# A nanobody against a DUF6957 domain-containing protein

The starting design is a 115-residue nanobody, modelled with all three CDR loops against a DUF6957 domain-containing protein from Pseudomonadaceae. Nothing here is measured: every structure and every effect on binding is a computed prediction.

Target sequence: MDELNKLGELLYGPGEAMQGTEMSVEDAIEFVQERYPSRPFCLVRDWIWIDLELPDRLIQEVQNDQQQPVLLYAHNVVHDYAERFPAPGSYVRTTLLVSFSEGFIFQTRNTVYVLLGTGKRKRAKPEVLRGLF

Starting nanobody: QVQLVESGGALVQPGGSLRLSCAASGFTKRRNFMRWYRQAPGKEREWVAGMYSKRGTTSYEDSVKGRFTISRDDARNTVYLQMNSLKPEDTAVYYCNVIERKEYWGQGTQVTVSS

This is the structural model for those sequences.
């Protein structure tokens, strides 16, 4: 059982559909700027919500730190307000989820991610994701 | 001075319908990001539905999708929540929320779904 094959299935294989927002890029930028005026933000398409498979003890530790055992991977960064990615079309793998709201706002400690369009929801062990670093 | 006033909350039987209204005044802009939240007894306030563009892009919490519809009358600066196929678990105080650089909240209107 090859970790590279598991990563390939995670990133490119089938998964449960999950709906983000159908806002245009322009409306999404305006919304985030009005709602989170001082926060760096990033608009993404072709995203994957990844529920991390952790022992209950580690889940508790994550939640005690005001986070959830969830990461996001997106194949397509459409807009990056903080200009931390070299160009549109770059991929991203986030840090742990702090807050998910309104069905499309995925917040980490440092960044607000807007989930555009339809993505996927999957489960993975942390070991599978190590190849992304 | 910004004000949001909800109305239309009532006691209704399961399977029934209600239409909530939220009249907004005191805003300098006519376009708003307008949302509905609810708070059941002993629970945290939760997002229900929102309108996220002047073109009418909407989003709904999963448990209300297909049953609730958010809409807006720009001429009256009023947002509505049409609630169909109501269930006992929809019982809550419903709040209107508007974003214009910060969040503004109404006082809430009580919806009770009971036999």
């Amino acid at each position: 059982m090859d970790e590279l094959n598991k990563l390939g299935e995670l990133l490119y294989g089938p998964g449960e559909a999950m709906q983000g927002t159908e806002m245009s890029v322009e409306d999404a930028i305006e919304f985030v700027q009005e709602r989170y005026p001082s926060r760096p933000f990033c608009l993404v398409r072709d995203w994957i919500w990844i529920d991390l498979e952790l022992p209950d003890r580690l889940i508790q530790e994550v939640q005690n730190d005001q986070q959830q055992p969830v990461l996001l991977y997106a194949h397509n960064v459409v807009h990056d307000y903080a200009e931390r990615f070299p160009a549109p079309g770059s991929y991203v793998r986030t840090t742990l989820l702090v807050s998910f709201s309104e069905g499309f706002i995925f917040q980490t400690r440092n960044t607000v991610y807007v989930l555009l369009g339809t993505g996927k929801r999957k489960r993975a062990k942390p070991e599978v994701l190590r190849g992304l670093f | 001075q910004v004000q949001l006033v909800e109305s239309g909350g009532a006691l209704v039987q399961p399977g029934g319908s209600l239409r909530l209204s939220c009249a907004a005044s005191g805003f300098t802009k006519r376009r708003n990001f307008m949302r509905w939240y609810r708070q059941a007894p002993g629970k945290e306030r939760e997002w229900v539905a929102g309108m996220y563009s002047k073109r009418g892009t909407t989003s709904y919490e999963d448990s209300v999708k297909g049953r609730f519809t958010i809409s807006r009358d720009d001429a009256r600066n009023t947002v509505y929540l049409q609630m169909n196929s109501l269930k006992p678990e929809d019982t809550a105080v419903y709040y209107c929320n508007v974003i214009e650089r910060k969040e503004y909240w109404g006082q809430g209107t009580q919806v009770t779904v009971s036999s």

Residues are numbered sequentially along each chain, without an antibody numbering scheme. The target offers a hydrophobic patch of M23, F31 and F104, bordered by the acidic D27, E30, E34 and E102. The binder's CDR2 covers the patch, while CDR1 and CDR3 meet the helix running through target E30 to R35. Framework residue W47 rests against target E102. Each trial makes one or two swaps in the best design so far, called the template.

## The hydrophobic patch and its charged border

Trial 1 makes the swap Y52A. In the template, this CDR2 tyrosine lies against target M23, F31 and F104 and hydrogen-bonds to target E102. As for Y52A, the binder is predicted to end up binding far worse. The variant has no reliable placement on the target, so its contacts cannot be read. Alanine lacks both the ring and the hydroxyl, which suggests that covering the patch, bonding to its edge, or both are central to recognition.

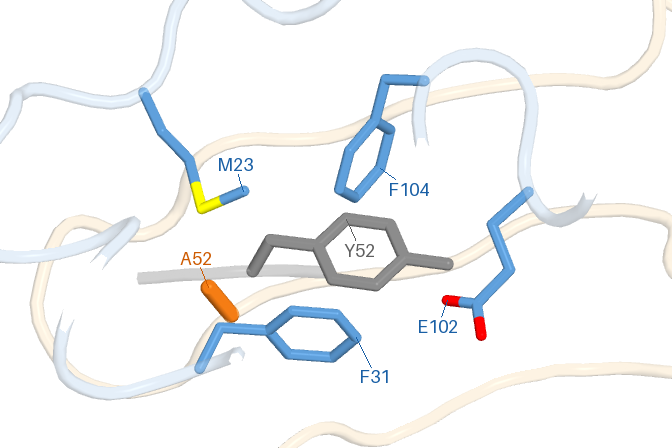
Y52A laid onto the template's pose, with the old side chain gray, the new one orange, and target M23, F31, E102 and F104 blue. Dashes in these pictures mark polar contacts in a single prediction; the text goes by what most predictions agree on, which may be fewer bonds.

Trial 2, Y52T/R101Y, changes the same tyrosine together with a CDR3 arginine whose backbone hydrogen-bonds to target E34. With Y52T/R101Y, the modelled complex seems much more loosely bound, and its arrangement is uncertain. Threonine has a hydroxyl but is probably too short to span the patch. Losing the tyrosine could account for the whole result, leaving the effect of R101Y unknown.

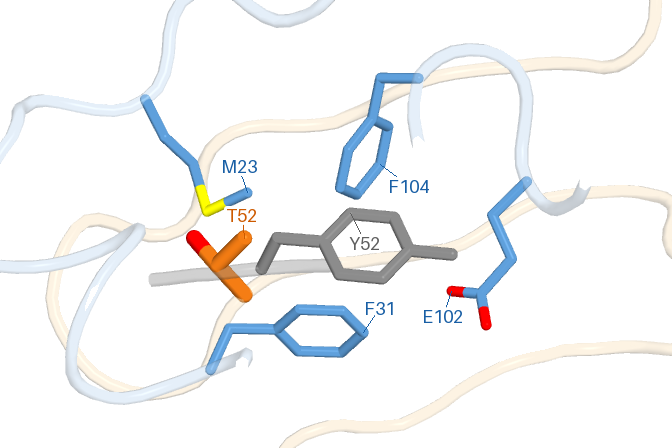
Y52T superposed on the template's pose, beside target M23, F31, E102 and F104.

Trial 3 is R35Y/T57D. Binder R35 forms a salt bridge with target E102, though it also lies near the like charge of the target's own R35. Binder T57 touches target M23. Computed for R35Y/T57D: much weaker binding to the target, with no dependable pose. Removing a salt bridge and putting a carboxylate beside methionine are both plausible costs, and this pair does not separate them.

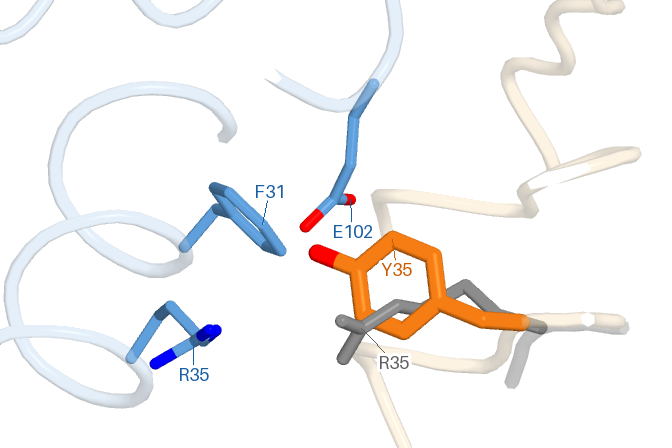
R35Y overlaid on the template's pose, with target F31, R35 and E102.

Trial 4, R31Y/R101Y, replaces two binder arginines: R31 pairs with target E30, and R101 makes the backbone bond to target E34. As for this pair, the binder is expected to bind far worse, and it finds no settled position. Giving up two positive charges near an acidic helix may be responsible, although neither swap is tested alone.

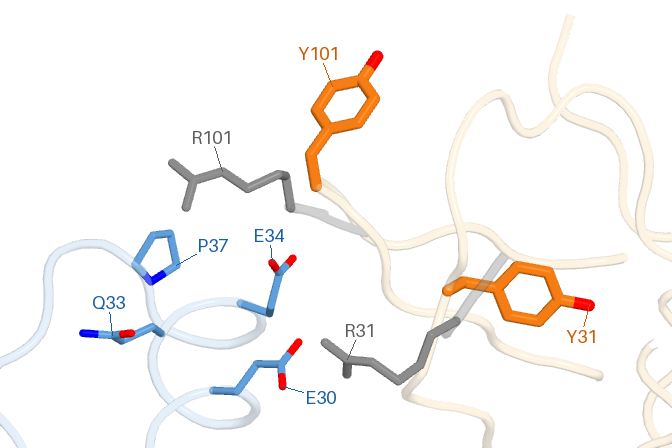
R31Y/R101Y in the template's pose, near target E30, Q33, E34 and P37.

Trial 5, Y52E/S53I, changes the tyrosine over the patch and the neighbouring serine, which rests against target D27. With Y52E/S53I, the predicted complex seems far more loosely bound. No trustworthy geometry emerges. Glutamate would bring negative charge onto a hydrophobic surface and close to target E102, a likely mismatch whatever the isoleucine contributes.

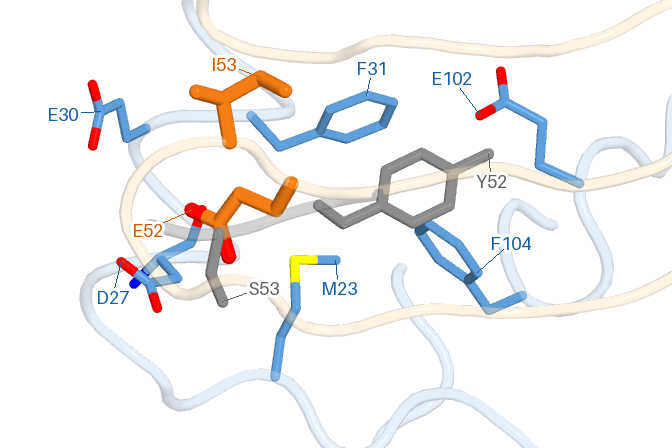
Y52E/S53I laid onto the template's pose, among target M23, D27, E30, F31, E102 and F104.

Trial 6 is K29Y/S59K. Binder K29 makes a salt bridge with target E34, while S59 only grazes target T21, E102 and F104. Computed for K29Y/S59K: much weaker binding, with the binder's position unresolved. The lost charge pair could matter, or lysine may be too long for the space that serine occupies. The starting design is still the template.

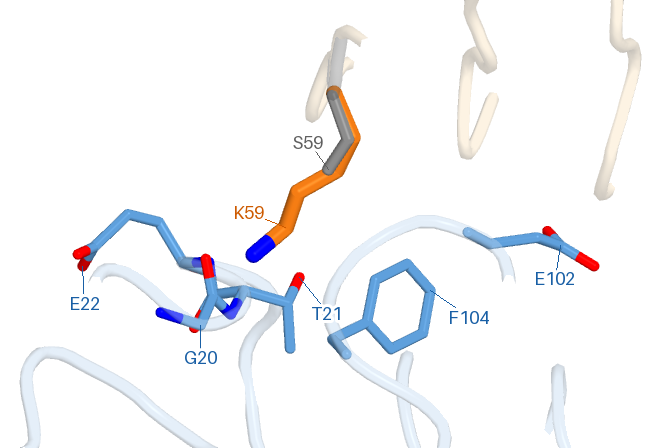
S59K superposed on the template's pose, with target G20, T21, E22, E102 and F104.

## The CDR2 loop and its surroundings

Trial 7 makes two CDR2 swaps, K54R/T57A. K54 has no consistent contact with the target, and T57 lies against target M23. As for K54R/T57A, the binder is predicted to end up binding better, and this design becomes the template.

A57 now meets both E22 and M23 of the target, while R54 still has no regular partner. Binder S59 gains a hydrogen bond to the backbone of target E102 and a contact with F104. In exchange, binder S53 loses its packing against target D27, and binder E103 its salt bridge to target R35. A smaller residue at 57 may let the loop settle closer, but the gain belongs to the pair.

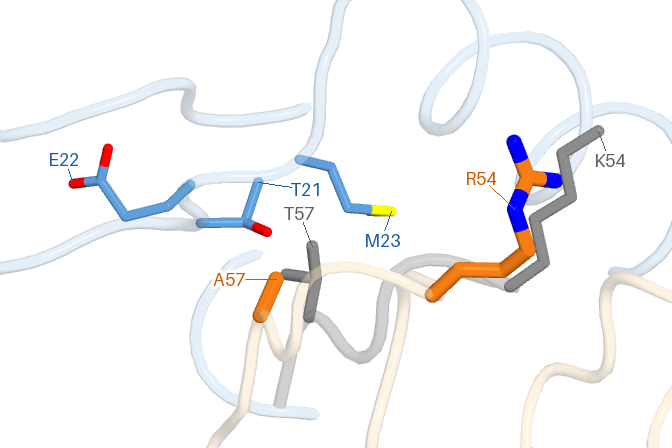
K54R/T57A, with target T21, E22 and M23.

Trial 8 is R31S/Y52H. In the new template, binder R31 bridges to target D27 and E30, and Y52 keeps its place on the patch and its bond to target E102. With R31S/Y52H, the modelled complex seems much more loosely bound and has no well-defined arrangement. Histidine is aromatic, but smaller and more polar than tyrosine, so it may cover the patch poorly. The loss of the arginine's salt bridges could also contribute.

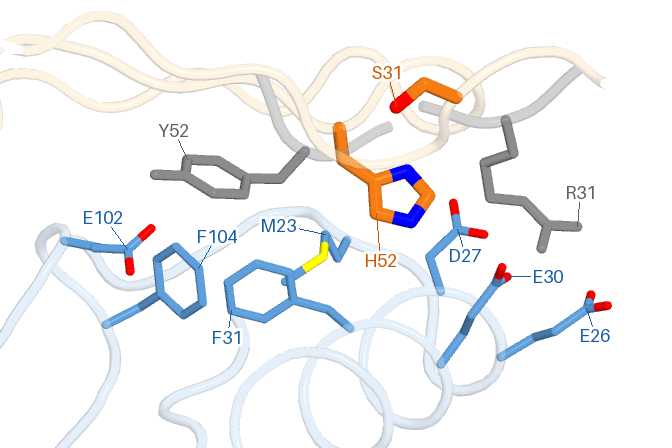
R31S/Y52H overlaid on the template's pose, with target residues including M23, D27, E30, F31 and E102.

Trial 9, G56D, puts an aspartate in place of a CDR2 glycine that has no lasting contact with the target. Computed for G56D: much tighter binding to the target. The swap is carried forward.

D56 makes no lasting contact either. Elsewhere, binder R31 comes to lie against target E26 and D27, binder F33 reaches D27, and S59 loses its contact with target F104. These changes do not explain so large a gain. One possibility is that aspartate favors a useful loop shape, since it allows less backbone freedom than glycine and follows two arginines in the sequence.

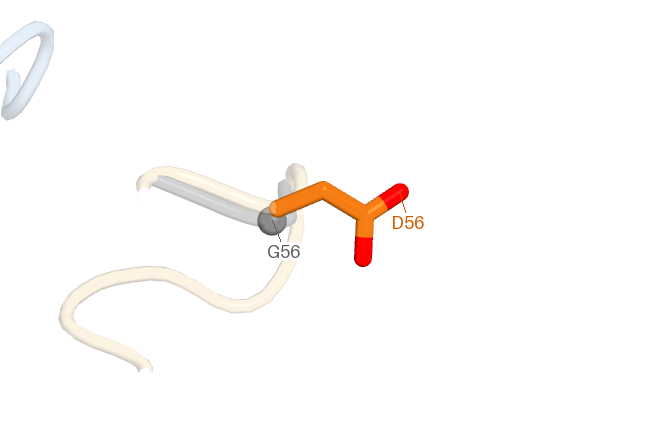
G56D, with no target residue close enough to be drawn.

Trial 10 is S53G/I99L. Binder S53 now only brushes target D27, and I99 in CDR3 lies against target E34 and R35. As for S53G/I99L, the binder is expected to bind better, and both swaps join the template.

L99 reaches target F31 as well as E34 and R35, while G53 makes only glancing contact with target M23 and D27. Binder R54 now holds D27 through a salt bridge and a backbone hydrogen bond, and R55 rests on target S24. Binder K29 gives up salt bridges to target E30 and E34, and R31 leaves target E26. Glycine may let CDR2 turn toward the acidic helix, and leucine's branching may suit target F31, but their shares cannot be separated.

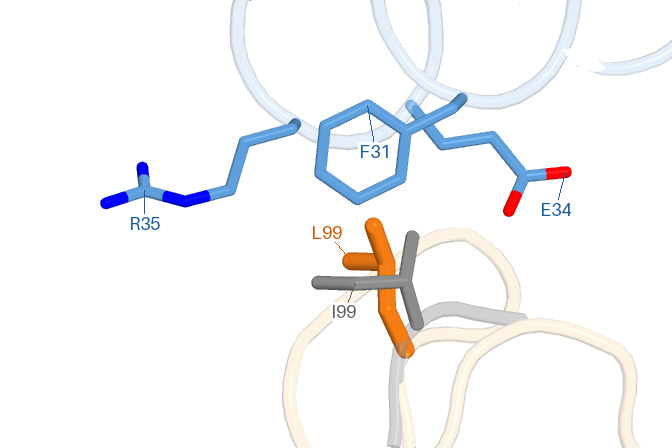
I99L beside target F31, E34 and R35.

Trial 11 is M34L/R55D. Binder M34 has no regular target contact, whereas R55 hydrogen-bonds to the backbone of target E22 and touches S24. With M34L/R55D, the predicted complex seems far more loosely bound, and no pose can be trusted. An aspartate side chain cannot donate that hydrogen bond, and it brings negative charge toward an acidic surface. This is a likely cause, though M34L could also disturb the nanobody internally.

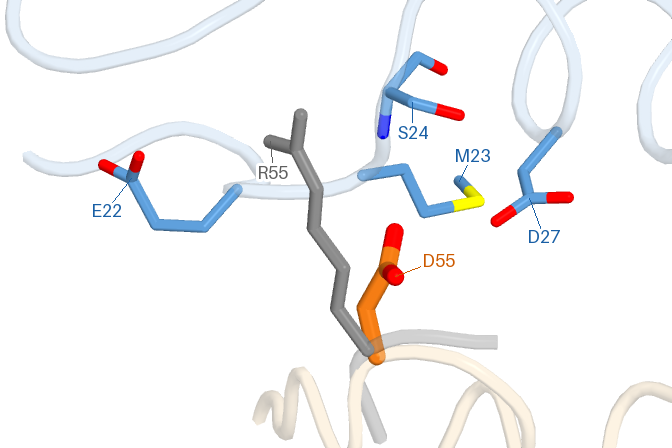
R55D in the template's pose, near target E22, M23, S24 and D27.

Trial 12, R55W, changes only the arginine that meets target E22 and S24. Computed for R55W: much weaker binding to the target, without a reliable placement. Tryptophan is neutral, so added negative charge cannot be the sole explanation at this position. Both replacements are consistent with a need for arginine's positive charge and flexible reach to the target backbone.

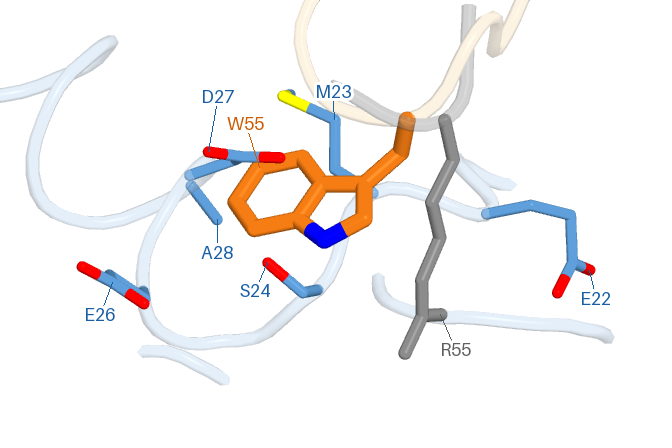
R55W laid onto the template's pose, with target E22, M23, S24, E26, D27 and A28.

Trial 13, A57S, adds a hydroxyl to the alanine lying against target E22 and M23. As for A57S, the binder is predicted to bind about as well as before, and the template keeps alanine. S57 still touches E22 and hydrogen-bonds to its backbone, but no longer rests on M23. The polar gain and the nonpolar loss may roughly cancel.

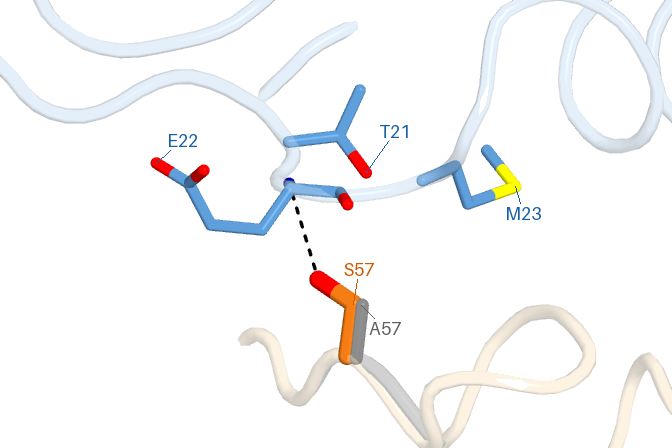
A57S with target T21, E22 and M23.

## The target helix and the adjoining patch

Trial 14 makes two CDR3 swaps, L99H/R101N. L99 lies across target F31, E34 and R35, and the backbone of R101 bonds to E34. With L99H/R101N, the modelled complex seems more loosely bound, so the template stands. H99 retains only the contact with E34, and N101 merely skims that residue, without the hydrogen bond. Histidine may suit target F31 less well than leucine does. Since asparagine has the same backbone atoms as arginine, the missing bond also suggests a shift in the loop.

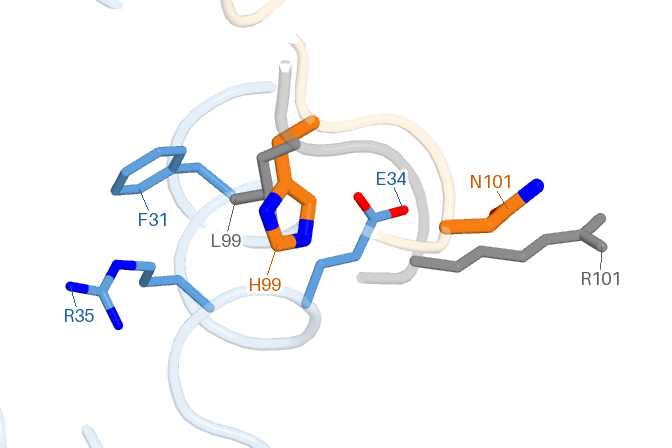
L99H/R101N beside target F31, E34 and R35.

Trial 15, E100Y, changes the CDR3 glutamate between those positions, which has only marginal contact with target E34. Computed for E100Y: essentially unaltered binding to the target. The swap is not kept. Tyrosine's contact with E34 is just as marginal, suggesting that the ring finds little surface to cover.

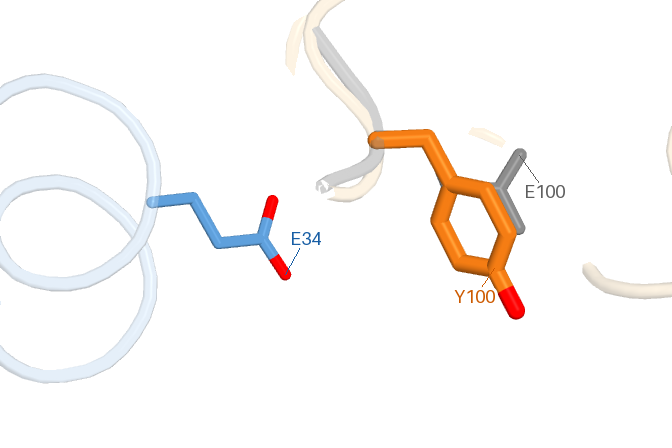
E100Y with target E34.

Trial 16 is R35N. This binder arginine still pairs with target E102 while lying near target R35. As for R35N, the binder is predicted to end up binding far worse. The pose shifts, and N35 has no consistent target contact. Binder Y52 loses its hydrogen bond to target E102, R55 leaves target S24, and R101 loses its backbone bond to target E34. The salt bridge apparently helps align the whole interface and outweighs any repulsion between the two arginines.

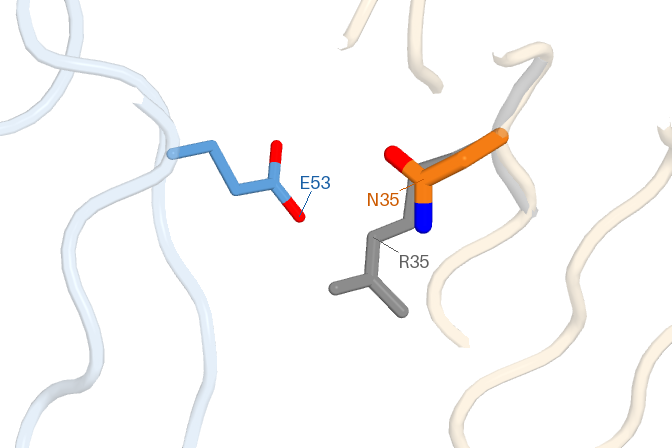
R35N with the old binder laid onto the new pose, showing target E53.

Trial 17, E100R, reverses the charge of the binder glutamate that grazes target E34. With E100R, the modelled complex seems about as tightly bound, and the template is unchanged. Arginine also only grazes E34 and forms no salt bridge. Acidic, aromatic and basic residues fare alike here, probably because the side chain lies mostly outside the interface.

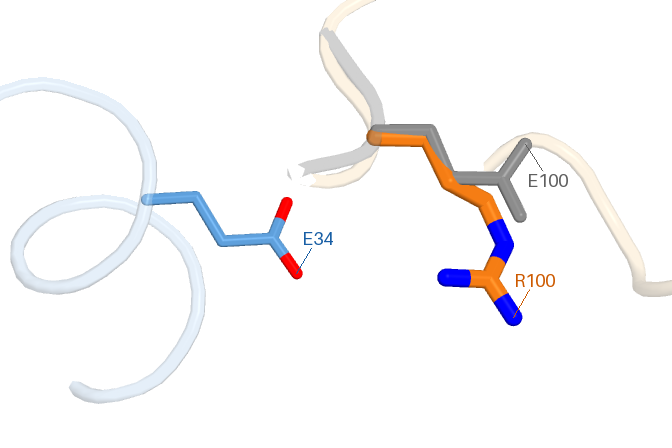
E100R with target E34.

Trial 18, Y52K, places lysine where the binder's tyrosine contacts target M23, F31, E102 and F104 and hydrogen-bonds to E102. Computed for Y52K: much weaker binding to the target, with no settled pose. Lysine could in principle pair with E102, but it lacks a broad, flat face for the patch. Together with the other swaps at this position, this suggests that tyrosine's large ring and the placement of its hydroxyl are hard to replace.

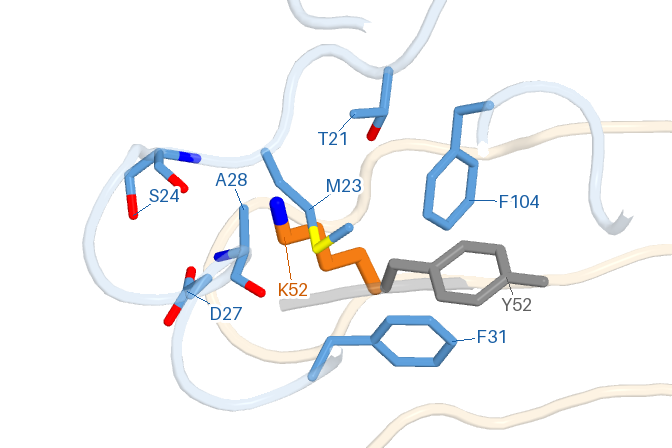
Y52K superposed on the template's pose, with target residues including M23, D27, F31 and F104.

## The interface as a whole

The best design is the template from trial 10, which carries S53G/K54R/G56D/T57A/I99L. It is predicted to bind far better than the starting design, and its interface is modelled with confidence.

Final nanobody: QVQLVESGGALVQPGGSLRLSCAASGFTKRRNFMRWYRQAPGKEREWVAGMYGRRDATSYEDSVKGRFTISRDDARNTVYLQMNSLKPEDTAVYYCNVLERKEYWGQGTQVTVSS

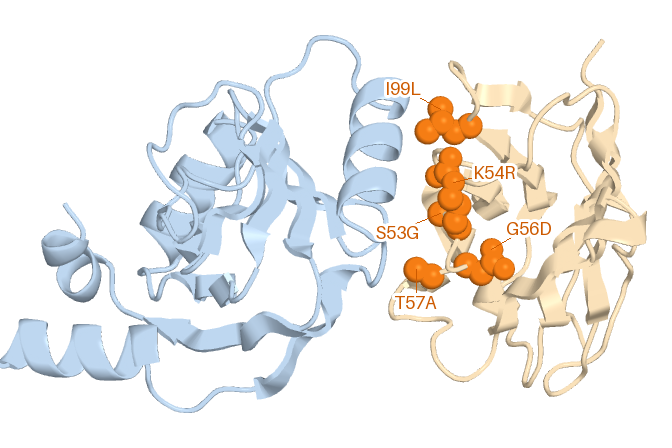
The whole final complex, with the target pale blue, the binder pale orange and the side chains that differ from the start as orange spheres.

The predictions favor a binder with tyrosine at 52, covering target M23, F31 and F104 and bonding to E102. Binder F33 and L99 extend the nonpolar contact around target F31, while W47 and S59 add contacts at E102. Around this centre, the predictions favor arginines with definite partners: binder R35 with target E102, R54 with target D27 and E30, and R55 with the backbone of target E22. Binder R101 holds target E34 through its own backbone.

In CDR2, the favored design has a small residue at 57, either alanine or serine, and glycine at 53, though that glycine is tested only alongside I99L. Aspartate at 56 gives a large predicted gain without a steady contact of its own, and position 100 tolerates very different side chains. The changes to avoid, as far as the predictions go, are replacing Y52 with a small or charged residue and giving up R35 or R55, with exchanging L99 and R101 together for polar residues a lesser cost.